# Fitting a minibinder to a homing endonuclease

How can a small protein cover a surface where oily side chains, charged groups and the backbone of a strand lie side by side? It must displace water from the first while leaving the others with suitable partners. That is the problem posed by this site on a LAGLIDADG homing endonuclease from Rotaria.

Target sequence, possibly a single domain: MIVNDPTEDFKNIIDAFVKISKTRSENETSLEFDNHLKKFNSQITYTGNQKGGEFEQIFRDKQPDFTWSITTQFYAWNIVTIIKKKKNDLTTNEISQMLEYLKMIVQISPERTYAIGCLTNYKDIIFGKATIINNKFNYEIFKSKNVIKEYWKFLHCNPIYLGHVKFSIPENFQINLLLGKY

Starting binder, 63 residues: MSEIDPKPQTLAELLEALFGPLDEDVEAVRATVDDDGEVTVEKLTPSASEESAEEAKEAVKKL

Predicted complex (target, then binder):
């Protein structure tokens, strides 16, 4: 699948957030970014202050900055991946946190074997992949300085490429789920 | 809709297959945990630095 080139609007928004992050807290910029991020992928939501419910069942006491979910309900089978956003340099701790979230997604999601997510400060971008093979996790890191190009591709990626598994549910079973008859 | 045949095995290979050629300065590394819990690191692109490899190793050790 080929993704179109980034728009000027996208480039301008990313550049603006780089400037704003120099003078604002991460919480302030994350909330503002959520409003703009939805323009480019409406399935991504700020979750840095998300508590309770199905979200906590997946991430326990952790709160990824942004969560990509195919619906507004944070059930395990709806979670595509996460985005971790930072103000400053991307360190080993942030990479480890991203990989931990990806591991959690794979562990709780039936039939899922990998997850790809990203970590960015809008100057650099790091993608991570957590893969389970024979009950053991392997990890891969991909670093780029072309944030505009790579982040645009990620935001427009089909969830299947990030490891999301369409739950193999017969159509009548999906109707029962909607009606509360699981 | 099964559009994907997951032939690529690495993150870099998957990204290239889906989005076209990677930039030449991309650093890609793999960190593997063996049966004894030891973390080993493999550079997947020519541009991968020793710093990036050590960074990945340390990040995985913290998991």
């Amino acid at each position: 699948m080929i993704v179109n080139d980034p728009t000027e609007d996208f480039k301008n928004i990313i550049d603006a957030f780089v400037k704003i992050s120099k003078t604002r807290s991460e919480n302030e910029t994350s909330l503002e970014f959520d409003n703009h991020l939805k323009k480019f992928n409406s399935q991504i939501t700020y979750t840095g202050n998300q508590k309770g419910g199905e979200f906590e069942q997946i991430f326990r006491d952790k709160q990824p900055d942004f969560t990509w979910s195919i619906t507004t309900q944070f059930y395990a089978w709806n979670i595509v991946t996460i985005i971790k956003k930072k103000k400053n340099d991307l360190t080993t701790n942030e990479i480890s946190q991203m990989l931990e979230y990806l591991k959690m997604i794979v562990q709780i999601s039936p039939e899922r074997t990998y997850a790809i997510g990203c970590l960015t400060n809008y100057k650099d971008i790091i993608f991570g992949k957590a893969t389970i093979i024979n009950n053991k996790f392997n990890y891969e890191i991909f670093k780029s300085k072309n944030v505009i190009k790579e982040y645009w591709k990620f935001l427009h990626c089909n969830p299947i490429y990030l490891g999301h598994v369409k739950f193999s549910i017969p159509e009548n079973f999906q109707i029962n789920l909607l009606l509360g008859k699981y | 809709m099964s559009e994907i045949d997951p032939k690529p095995q690495t993150l870099a290979e998957l990204l290239e297959a889906l989005f076209g050629p990677l930039d030449e300065d991309v650093e890609a590394v793999r960190a593997t945990v063996d049966d004894d819990g030891e973390v080993t690191v493999e550079k997947l692109t020519p541009s991968a630095s020793e710093e990036s490899a050590e960074e990945a190793k340390e990040a995985v050790k913290k998991l």

All structures and outcomes here come from computation, and none from experiment. Each mutant is built on the working design, the best so far, and every replacement is in the binder.

## The strand and the second helix

Binder A31 makes a backbone hydrogen bond with target Y139. In which direction does A to E at position 31 push binding?

Result: Sharply downward, in the prediction. No reliable bound arrangement emerges. A longer, charged side chain may not fit where the strands meet.

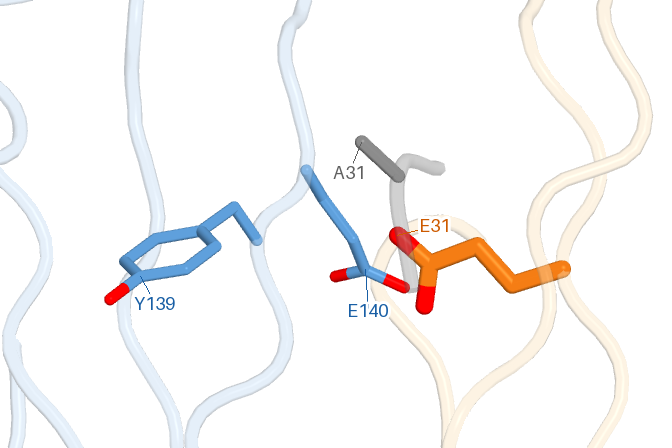
A to E at position 31, laid onto the earlier pose beside target Y139 and E140, with the old side chain gray, the new orange and target residues blue. Here and below, any dashes link polar atoms that lie close in one sampled model; the text follows the consensus of the predictions, so the two can differ.

In the second helix, binder A59 rests against target I95 and S96. Following A to Y at position 59, how does the mutant compare with the working design?

Result: It is predicted to bind far worse. Tyrosine also reaches target T92, L99 and I141, and contacts shift elsewhere, suggesting that its bulk disturbs a close fit.

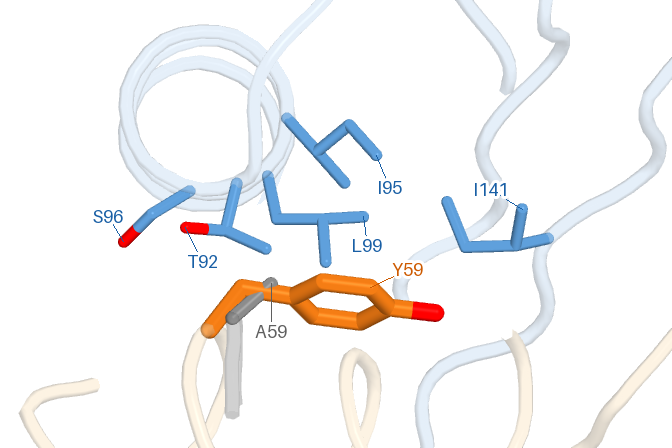
A to Y at position 59, with target T92, I95, S96, L99 and I141.

Binder K57 has no lasting target contact. Rank K to L at position 57 against the working design: which binds more strongly?

Result: Neither; their predicted binding is similar. Leucine also stays clear of the target, which probably explains the indifference. The starting sequence remains the working design.

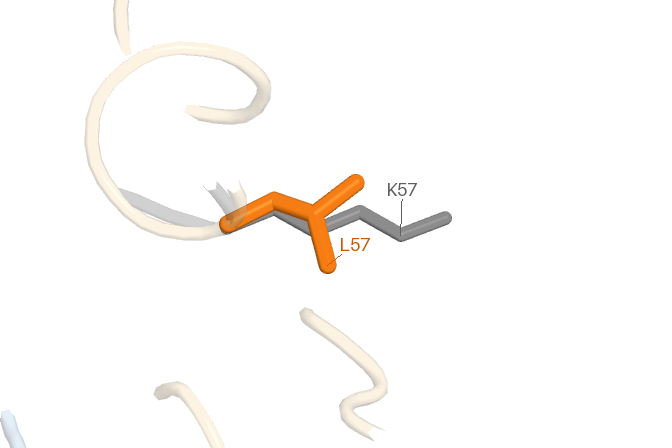
K to L at position 57, with no target residue near enough to draw.

## The opening loop, helices and strand

The backbone of binder Q9 hydrogen-bonds to target K129. Which way does Q to E at position 9 push binding?

Result: Upward, by prediction, and E9 joins the working design. It loses that bond and only grazes target K129 and E140, while binder A28 gains contact with target F142. These contacts do not clearly explain the gain.

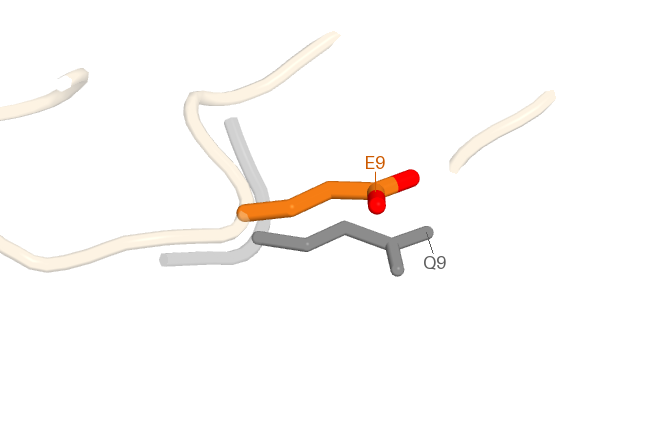
Q to E at position 9, with no target residue within drawing range.

Binder E58 leans on target T92. After E to K at position 58, how does binding compare?

Result: It is computed to be comparable, so E58 stays. Lysine only brushes T92, while binder K62 gains packing against target T92 and S96. Charge seems unimportant here.

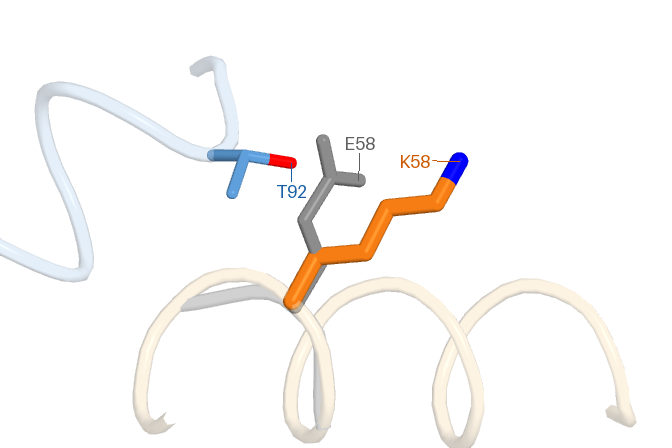
E to K at position 58, with target T92.

In the first helix, binder A12 touches target F142. Which binds more strongly, the working design or the mutant with A to V at position 12?

Result: They look equivalent in the model, and A12 stays. Valine meets the same ring, apparently gaining nothing from its extra carbons.

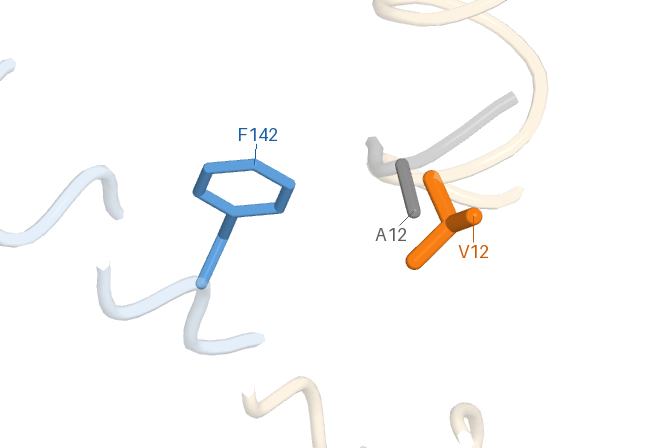
A to V at position 12, with target F142.

On the strand, binder R30 lies against target E140. Where does R to T at position 30 send binding?

Result: Downward, the model predicts, so R30 stays. Threonine still touches E140, but binder L44 no longer does. A long, positive side chain probably suits this acidic neighbour better.

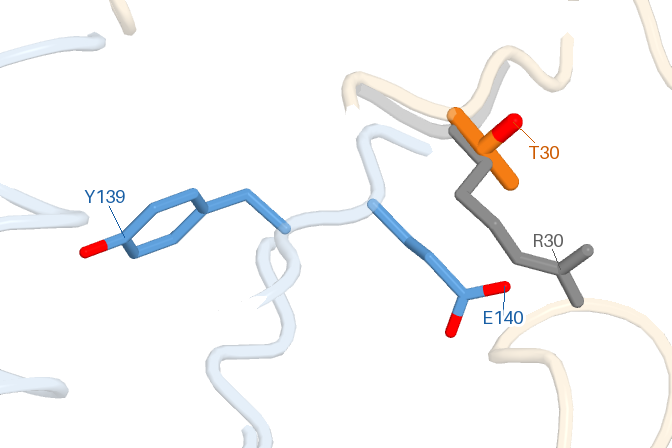
R to T at position 30, with target Y139 and E140.

## Around the first helix

Binder L15 sits against target F127 and F142. Following L to F at position 15, how does the mutant compare?

Result: It is predicted to bind better and becomes the working design. Phenylalanine keeps both partners, and binder E9 regains the backbone bond to target K129. The larger ring plausibly fills this aromatic patch more completely.

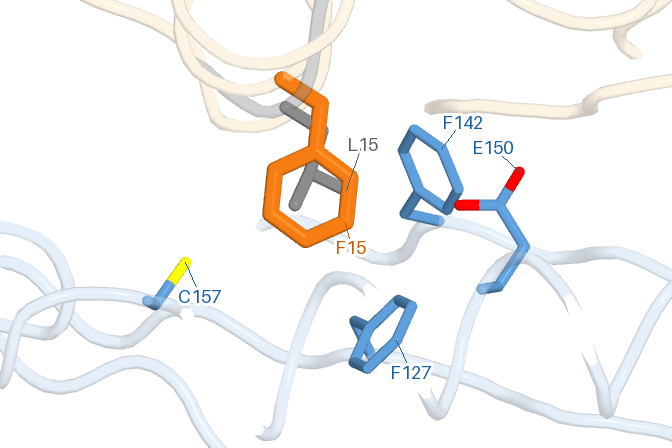
L to F at position 15, with target F127, F142, E150 and C157.

Binder L14 touches target Y161, and binder R30 touches target E140. Rank L to K at position 14 plus R to E at position 30 against the working design: which is stronger?

Result: The working design, by a wide predicted margin. The mutant finds no dependable placement. Glutamate may repel target E140, and lysine may sit poorly near target K129, but their effects cannot be separated.

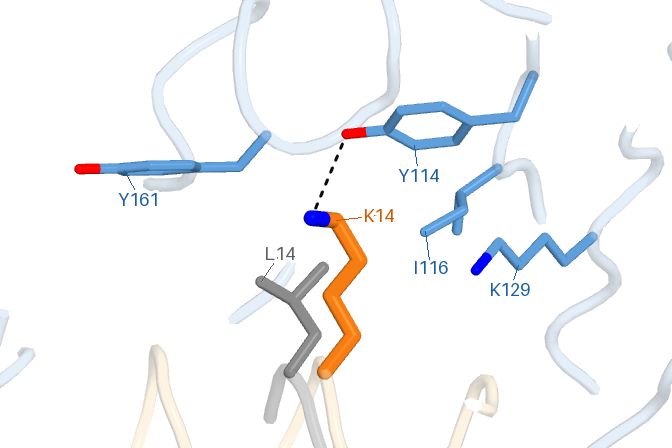
L to K at position 14, with target Y114, I116, K129 and Y161.

Binder L14 therefore still rests on target Y161. In which direction does L to Q at position 14 push binding?

Result: Predicted binding stays about level, and L14 is kept. Glutamine hydrogen-bonds to target Y114, K129 and the backbone of Y161. Those bonds may merely repay the cost of taking a polar group out of water.

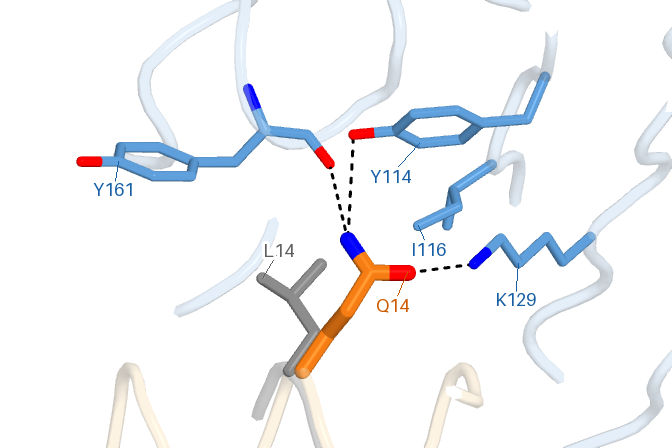
L to Q at position 14, with target Y114, I116, K129 and Y161.

Binder S2 has no steady partner, while binder F19 contacts target V3, K153 and C157. With S to A at position 2 and F to G at position 19, how does binding compare?

Result: It is predicted to improve, and both replacements carry forward. A2 stays free, and G19 scarcely reaches target K153. Binder K7 and P8 gain contact with target Y161 as binder L18 loses it, and P8 also meets target M1. Glycine may let the loops resettle, though neither replacement is tested alone.

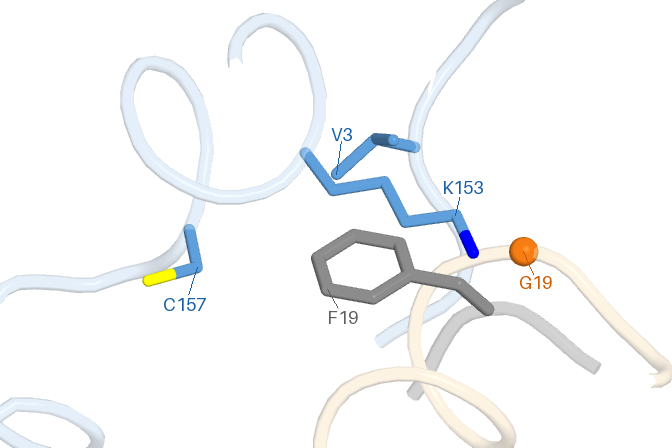
F to G at position 19, with target V3, K153 and C157.

## Along the strand and the rim

Binder A17 touches target M1, and binder A28 touches target F142. Which binds more strongly, the working design or the mutant with A to G at position 17 and A to E at position 28?

Result: Neither, by prediction, so both alanines stay. G17 only skims target M1 and I2. E28 keeps the F142 contact but approaches the like charge of target E140. The effects may be small or may cancel.

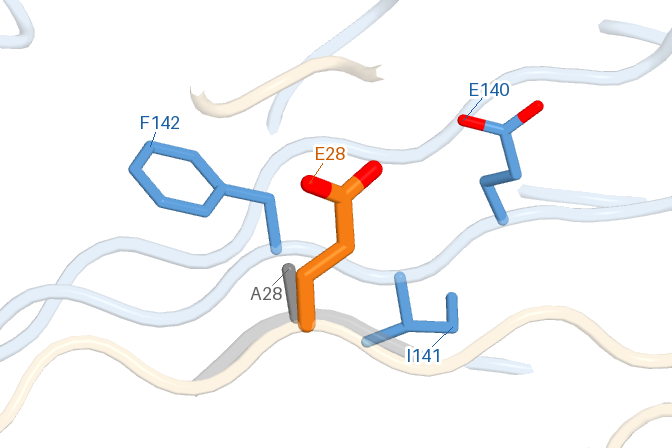
A to E at position 28, with target E140, I141 and F142.

Binder I4 contacts target N158, I160 and Y161, and binder D35 forms a salt bridge with target K136. Which way do I to L at position 4 and D to P at position 35 push binding?

Result: Nowhere much, in the model, and neither is kept. Of those partners, leucine retains only Y161, and proline has none. These outlying contacts appear dispensable.

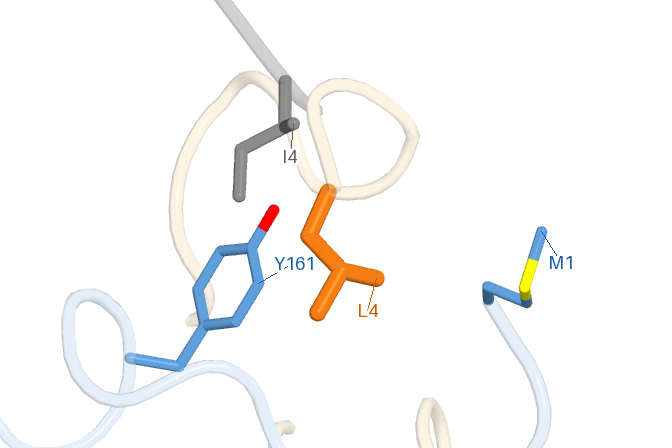
I to L at position 4, with the old binder laid onto the new pose beside target M1 and Y161.

Binder A31 still pairs with the backbone of target Y139. Following A to P at position 31, how does the mutant compare?

Result: It is predicted to bind far worse, with no trustworthy docked structure, so A31 stays. Proline lacks a backbone NH and likely disrupts strand pairing. Together with the glutamate mutant, this suggests a need for a small residue with an ordinary backbone.

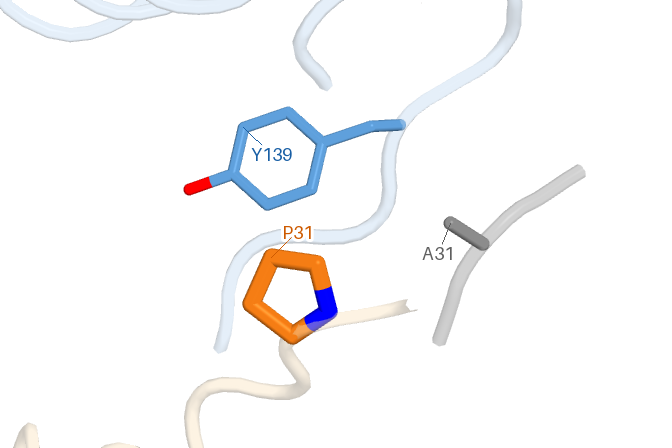
A to P at position 31, laid onto the earlier pose beside target Y139.

Binder T32 lies against target N138. Rank T to I at position 32 against the working design: which is stronger?

Result: Their computed binding is about equal, and T32 stays. Isoleucine, similarly branched, keeps the contact, so the hydroxyl seems unnecessary.

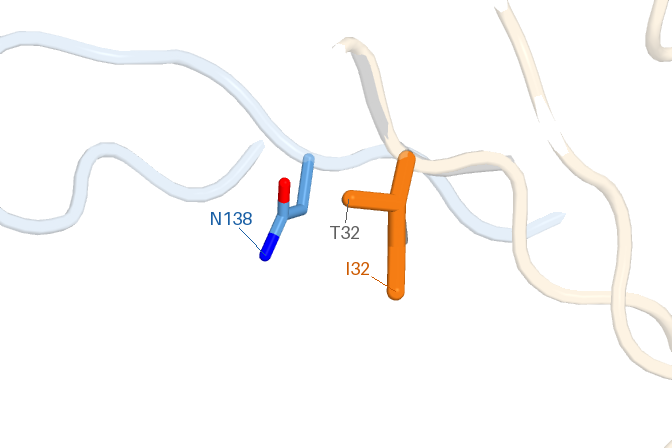
T to I at position 32, with target N138.

## The whole interface

The best design overall: MAEIDPKPETLAELFEALGGPLDEDVEAVRATVDDDGEVTVEKLTPSASEESAEEAKEAVKKL

It carries A2, E9, F15 and G19, and is predicted to bind far better than the start, with a confidently modelled interface.

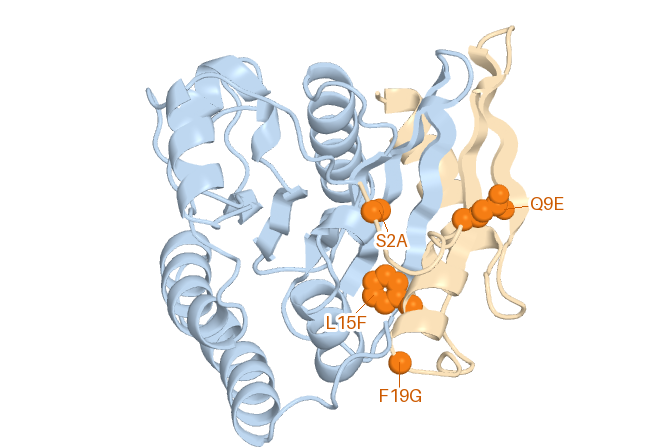
The final complex, with the target pale blue, the binder pale orange and side chains that differ from the start as orange spheres.

The predictions favor a binder strand whose positions 27, 29 and 31 pair with the backbones of target K143, I141 and Y139, with small alanine at 31 and long, positive arginine at 30. Beside it, they favor nonpolar cover for target F127 and F142, supplied by binder L11, which is never varied, and an aromatic ring at 15. Position 59 does better small, against target I95 and S96. Glutamate at 9 is favored for unclear reasons, and glycine at 19 is favored in company with alanine at 2.

The predictions argue against glutamate or proline at 31, tyrosine at 59, threonine at 30, and the pairing of lysine at 14 with glutamate at 30. On this target, extra contacts alone do not promise stronger predicted binding.